Reading replacements in a minibinder against a head-tail adaptor protein

The target is the head-tail adaptor protein from Ruminococcus albus, and the sequence used here may be one domain of it.

Target sequence: MIDIATLNQRIEIQQLTSDKDDRGNPEQVWTTICKRWASANVTGTAFYDARQELVKAQVEFVMRYNKQLAMIDTTKYRIIWKGDIYHILFVDNYKGLNEQLNITAVCFDQNNSLK

The binder is a minibinder of 76 residues, and the first candidate is built from this starting design: HHHHHHHHSRRRRRRRLYKRLKKTKKKLMKAFSKLADKFVKKLKKKSKKEQKAIKKHLMDAFRDFLEEQIDKAMAQ

Predicted complex (target, then binder):
């Protein structure tokens, strides 16, 4: 059973959708589909190369079970948290109980500029 | 001595920048691939097929991120 008191972070869930620009040309757009309360557990800075951080953060987001989010194509969805983009790697239905989702996501390092 | 058009000099600088950025992207993709391998191998509850799919998604996302960074640099 999830401890509701730990769901203290506001996250935004976005879906990649097809739309048209001002000239009617096809384009893909990230559209916010919902906002959820979650805990955000930094599981480590997973990736370094030389003196540069390739991954800013790896985060496990924990939230209440949601049927739609449990079955997503992770390539078509992403999380926005504290102004950063988190790419969803996988979604786990914790213990299969339909009570809690654990979403593992990564944020790439914006300061790892191409020099 | 400076008979070159402003447009020619700017275009040469942009081409050199683009080539440098693409070379850096290749290096970062190689480094990231090794790290992504280590990450997915730690996912013991995921099958090898699932690990391969997660790695592919991670690599595609990083590539798209780097291309976006290149586009931003070229727009300056």

All the structures and binding outcomes described here are computed predictions; none of them has been measured.

What happens if binder F65 becomes leucine, F65L? This residue sits on the binder's second helix, where its aromatic ring lies against target F108 and Q110. Leucine is also nonpolar, but it is smaller and has no ring.

Prediction: the candidate is much less likely to bind, by the model, so the starting design remains the best design so far. L65 still reaches target F108 and Q110, so the contact list at this position does not shrink. The likely reason is the loss of the aromatic ring. Elsewhere, binder K46 loses its salt bridge with target D92, and binder I54 loses its contact with target F90.

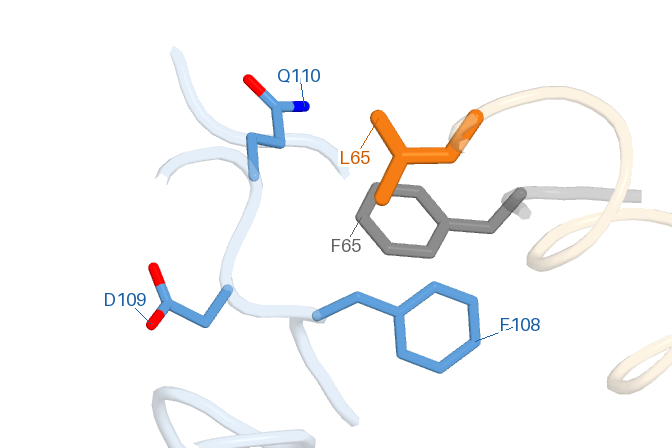
Close-up of F65L, with the old side chain in gray, the new one in orange and target residues F108, D109 and Q110 in blue. Dashes in these pictures mark polar contacts in a single prediction; only those that persist from model to model count as bonds in the text.

What does a charge do in place of a greasy side chain on the first helix? The replacement is L35K. In the starting design, binder L35 rests against target F47, an aromatic residue in a loop.

Prediction: the candidate is expected to be a stronger binder, and it becomes the best design so far, now carrying L35K. K35 forms a salt bridge with target D49, and binder F65 gains contacts with target L54 and D109. Lysine's longer, more flexible side chain may suit this loop better than leucine's, though the contacts do not settle how much its charge matters.

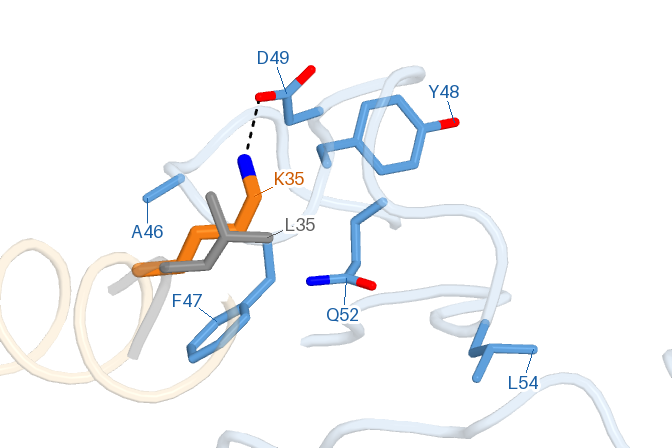
Close-up of L35K, with target residues A46, F47, Y48, D49, Q52 and L54.

Could a polar ring serve at position 65? The replacement F65H is made on the design carrying L35K. There, binder F65 touches target L54, F108, D109 and Q110.

Prediction: the candidate is about as likely to bind as the best design so far, which stays in place. H65 keeps its contacts with target F108 and Q110 and forms an H-bond to the backbone of target D109, while its contact with L54 is gone. Histidine is also aromatic, which may be why the change is tolerated.

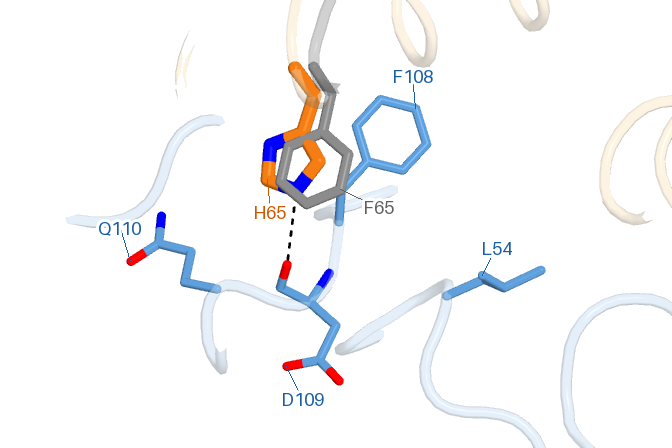
Close-up of F65H, with target residues L54, F108, D109 and Q110.

Is there something to gain from a residue that does little? Binder A73, near the end of the second helix, has no lasting contact with the target. The replacement A73K puts a long, positively charged side chain there.

Prediction: there is no clear change in expected binding, and the best design so far is kept. K73 now lies against target L114, but binder L21 loses its own contact with that same residue. Lysine's charge has no evident partner here, so the new contact may add little.

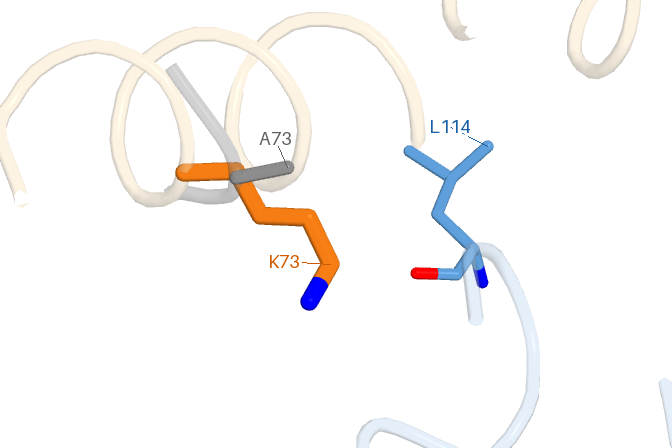
Close-up of A73K, with target residue L114.

How much room is there around binder H57? This second-helix residue touches target T74 and T75, and its side chain makes an H-bond to the backbone of target I88. The replacement H57W introduces a much larger aromatic side chain.

Prediction: the candidate is much less likely to bind, by the model, and the best design so far does not change. The model settles on no reliable placement for this variant, so its contacts cannot be read. Tryptophan's bulk is a plausible cause, but without a trusted pose this remains a guess.

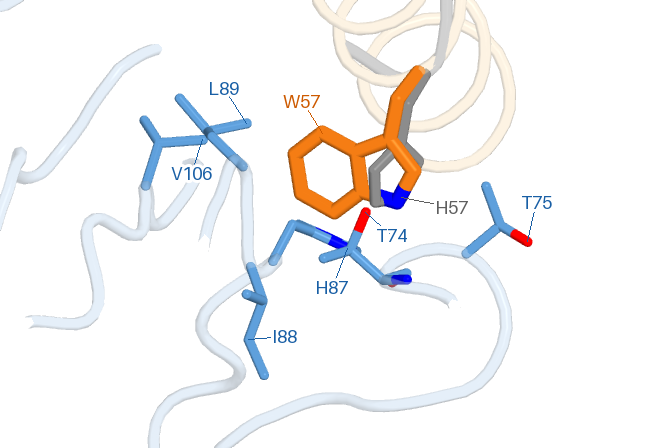
Close-up of H57W, the variant laid onto the earlier design's pose, with target residues T74, T75, H87, I88, L89 and V106.

What if the same histidine gives way to something long and flexible instead? The replacement is H57K, again at the position that touches target T74 and T75 and H-bonds to the backbone of I88.

Prediction: this candidate is expected to bind about as well as the best design so far, which is retained. K57 makes an H-bond to the backbone of target T74 and lies against target L89. One polar interaction is exchanged for another, which may explain why little changes overall.

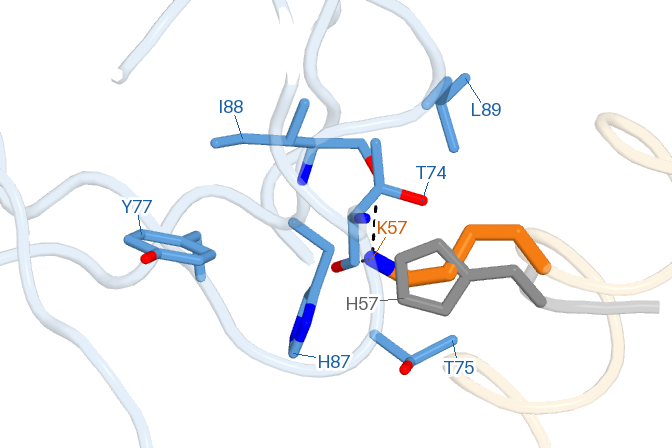
Close-up of H57K, with target residues T74, T75, Y77, H87, I88 and L89.

Does F65L behave differently once K35 is in place? The replacement is the one tried on the starting design, but binder F65 now has a wider set of contacts: target L54, F108, D109 and Q110.

Prediction: the candidate is predicted to bind more weakly, and the best design so far stands. L65 touches only target F108. Binder F32 picks up target L54, yet binder F39 loses target F90 and binder L58 loses target F47. As before, the smaller side chain without a ring seems a poor substitute for phenylalanine.

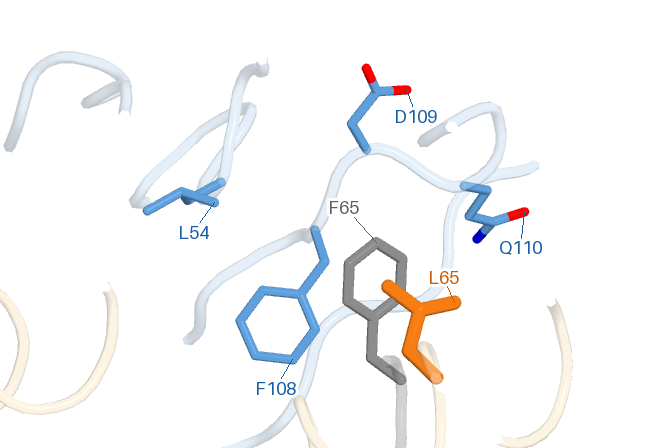
Close-up of F65L on the design carrying L35K, with target residues L54, F108, D109 and Q110.

Can a flexible side chain replace the ring at binder position 39? F39 sits on the first helix and touches target F47, L89 and F90. The replacement F39M keeps the position nonpolar but removes the aromatic group.

Prediction: the candidate is much less likely to bind, by the model, and the best design so far is unchanged. M39 keeps target F47 and L89 but not F90. Binder K46 also loses its salt bridge with target D92, and binder H57 its H-bond to the backbone of I88. The missing ring is the likeliest cause, since methionine is nonpolar too.

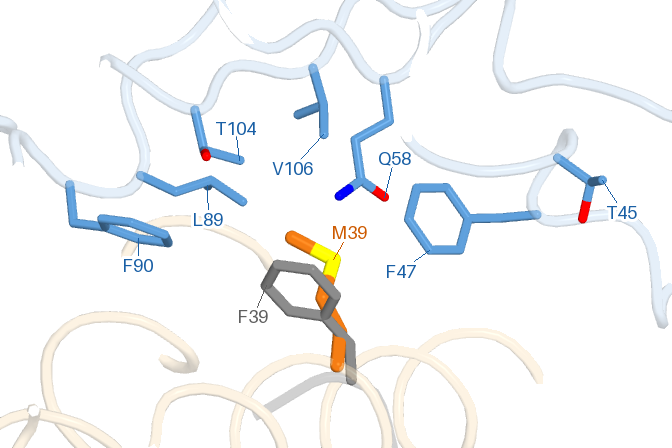
Close-up of F39M, with target residues T45, F47, Q58, L89, F90, T104 and V106.

Would a larger side chain fit at binder position 61? A61 is a small residue on the second helix that touches target H87. The replacement A61L extends the nonpolar surface at this point.

Prediction: the candidate is predicted to bind more tightly and becomes the best design so far, which now carries L35K/A61L. L61 keeps target H87 and adds target F108. Elsewhere, binder K72 gains an H-bond to the backbone of target Q110, while binder F32 loses F108 and binder I70 loses L114. The larger nonpolar side chain probably covers more of the target's nonpolar surface.

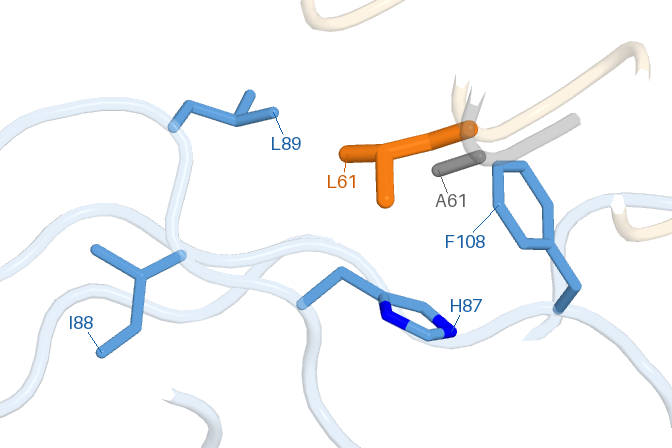
Close-up of A61L, with target residues H87, I88, L89 and F108.

Does it matter whether binder position 68 is charged? E68, on the second helix, has only a marginal contact with target Q110. The replacement E68V exchanges its negative charge for a small nonpolar side chain.

Prediction: the candidate is about equally likely to bind, by the model, and the design with L35K/A61L remains the best so far. V68 has the same marginal contact with Q110. A residue this lightly engaged probably has little influence either way.

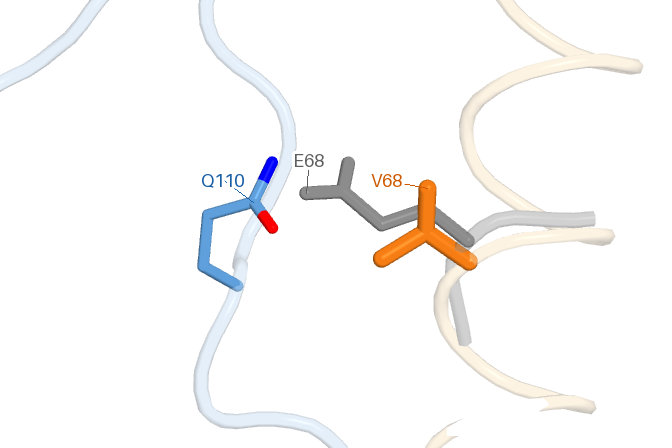
Close-up of E68V, with target residue Q110.

Is leucine's full size needed at binder position 58? L58, on the second helix, touches target F47 and L89. The replacement L58V trims the side chain while keeping it nonpolar.

Prediction: expected binding is essentially level with the best design so far, which is not replaced. V58 touches the same two target residues, F47 and L89. Both side chains are nonpolar, and the modest loss of size appears to be absorbed.

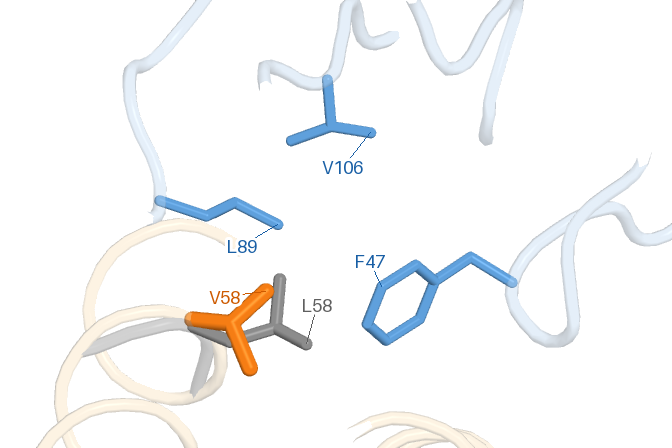
Close-up of L58V, with target residues F47, L89 and V106.

Can a longer polar side chain do more at binder position 24? T24, on the first helix, only grazes target K115. The replacement T24Q lengthens the side chain and keeps it uncharged.

Prediction: the model sees no meaningful difference, so the best design so far holds its place. Q24 now lies against target L114. That contact pairs a polar side chain with a nonpolar one, which may be why it brings no visible benefit.

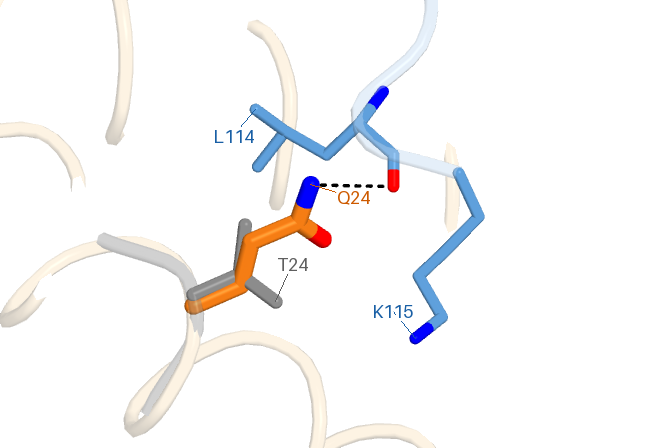
Close-up of T24Q, with target residues L114 and K115.

What does a hydroxyl group add to the ring at binder position 65? In the best design so far, F65 touches target L54, F108, D109 and Q110. The replacement F65Y keeps the aromatic ring and makes its tip polar.

Prediction: the candidate is expected to be neither a stronger nor a weaker binder, and the best design so far carries on. Y65 keeps target L54, F108 and D109, and it forms an H-bond to the backbone of D109, while the contact with Q110 goes. Keeping the ring likely preserves most of what phenylalanine offers.

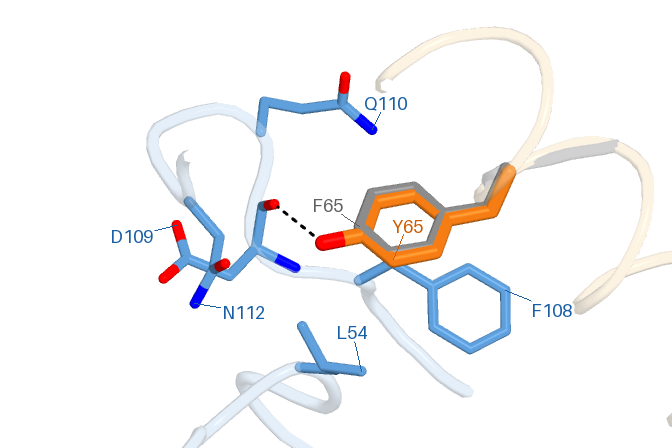
Close-up of F65Y, with target residues L54, F108, D109, Q110 and N112.

And if that side chain is cut back almost entirely? The replacement F65A leaves only a small methyl group where F65 touches target L54, F108, D109 and Q110.

Prediction: the candidate is expected to be a weaker binder, and the best design so far is kept. A65 touches only target F108. Binder Q69 gains an H-bond to the backbone of D109, but binder K72 loses its H-bond to the backbone of Q110. Alanine is probably too small to fill the space that phenylalanine occupies.

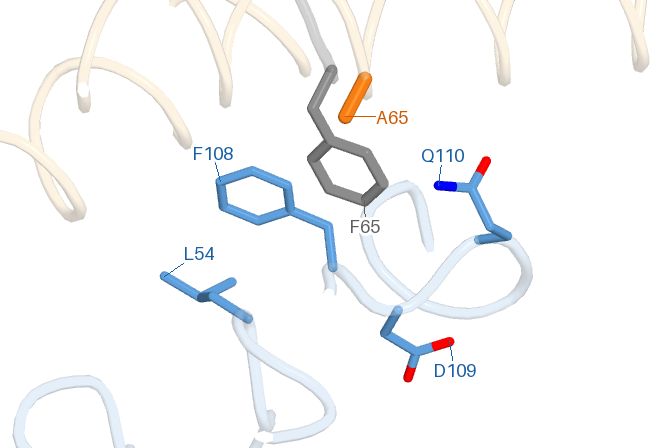
Close-up of F65A, with target residues L54, F108, D109 and Q110.

Does binder position 35 need its positive charge? In the best design so far, K35 lies against target F47. The replacement K35M keeps a long, flexible side chain but removes the charge.

Prediction: the candidate is about as likely to bind, by the model, so K35 is retained in the best design so far. M35 also lies against target F47, and binder L28 gains a contact with target D49. Length and flexibility may therefore matter more here than charge.

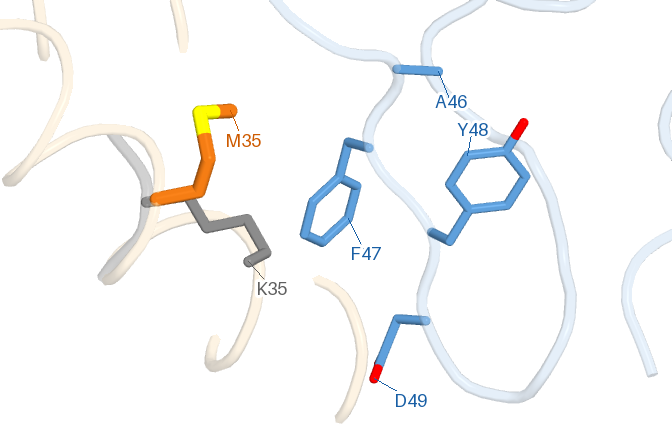
Close-up of K35M, with target residues A46, F47, Y48 and D49.

Is an aromatic ring also needed at binder position 62? F62, on the second helix, touches target L54 and F108. The replacement F62L leaves a smaller nonpolar side chain.

Prediction: binding is expected to stay about the same, and the best design so far is not displaced. L62 keeps target F108 but loses L54, and binder F65 loses L54 as well. A nonpolar side chain seems to be enough here, with or without a ring.

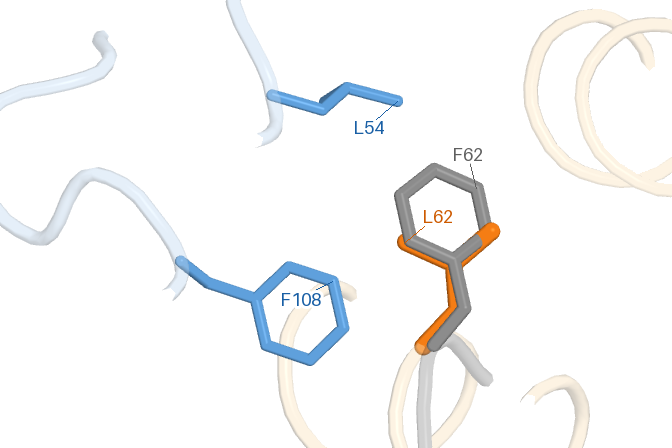
Close-up of F62L, with target residues L54 and F108.

The overall best is therefore the design carrying L35K/A61L, which by the model is much more likely to bind than the starting design. Its full sequence is: HHHHHHHHSRRRRRRRLYKRLKKTKKKLMKAFSKKADKFVKKLKKKSKKEQKAIKKHLMDLFRDFLEEQIDKAMAQ

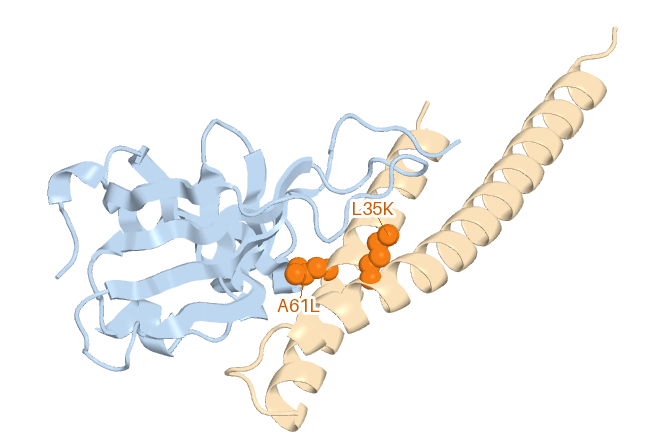
The whole final complex, with the target in pale blue, the binder in pale orange and the side chains that differ from the start as orange spheres.

What does this target want from a binder? The predictions favor two helices that present a mostly nonpolar face to target F47, L54, L89, F90 and F108, with polar contacts around it.

Binder position 65 is the most thoroughly explored. It favors an aromatic side chain: phenylalanine, tyrosine and histidine come out about level, while leucine and alanine are predicted to weaken binding. Position 39 also appears to want phenylalanine, although methionine is the only alternative tried. Position 62 is more forgiving and accepts phenylalanine or leucine, and position 58 accepts leucine or valine.

At position 61, leucine is favored over alanine. At position 35, lysine is favored over leucine, but methionine does as well as lysine, so a positive charge is not clearly required. Position 57 accepts histidine or lysine, both of which can H-bond to the target's backbone, while tryptophan is best avoided.

Binder L43, K46 and I54 all touch target F90 in the final design, and K46 also forms a salt bridge with target D92. None of the three is varied, so their importance is inferred from contacts alone. Positions 24, 68 and 73 show little response to the replacements tried, which makes them less promising places to seek tighter binding.

The broader lesson is that a contact list is only a partial guide. A replacement can keep its neighbors and still be predicted to fail, or gain a neighbor and change nothing. For this target, the predictions favor keeping the rings at positions 39 and 65 and filling space with nonpolar side chains where there is room.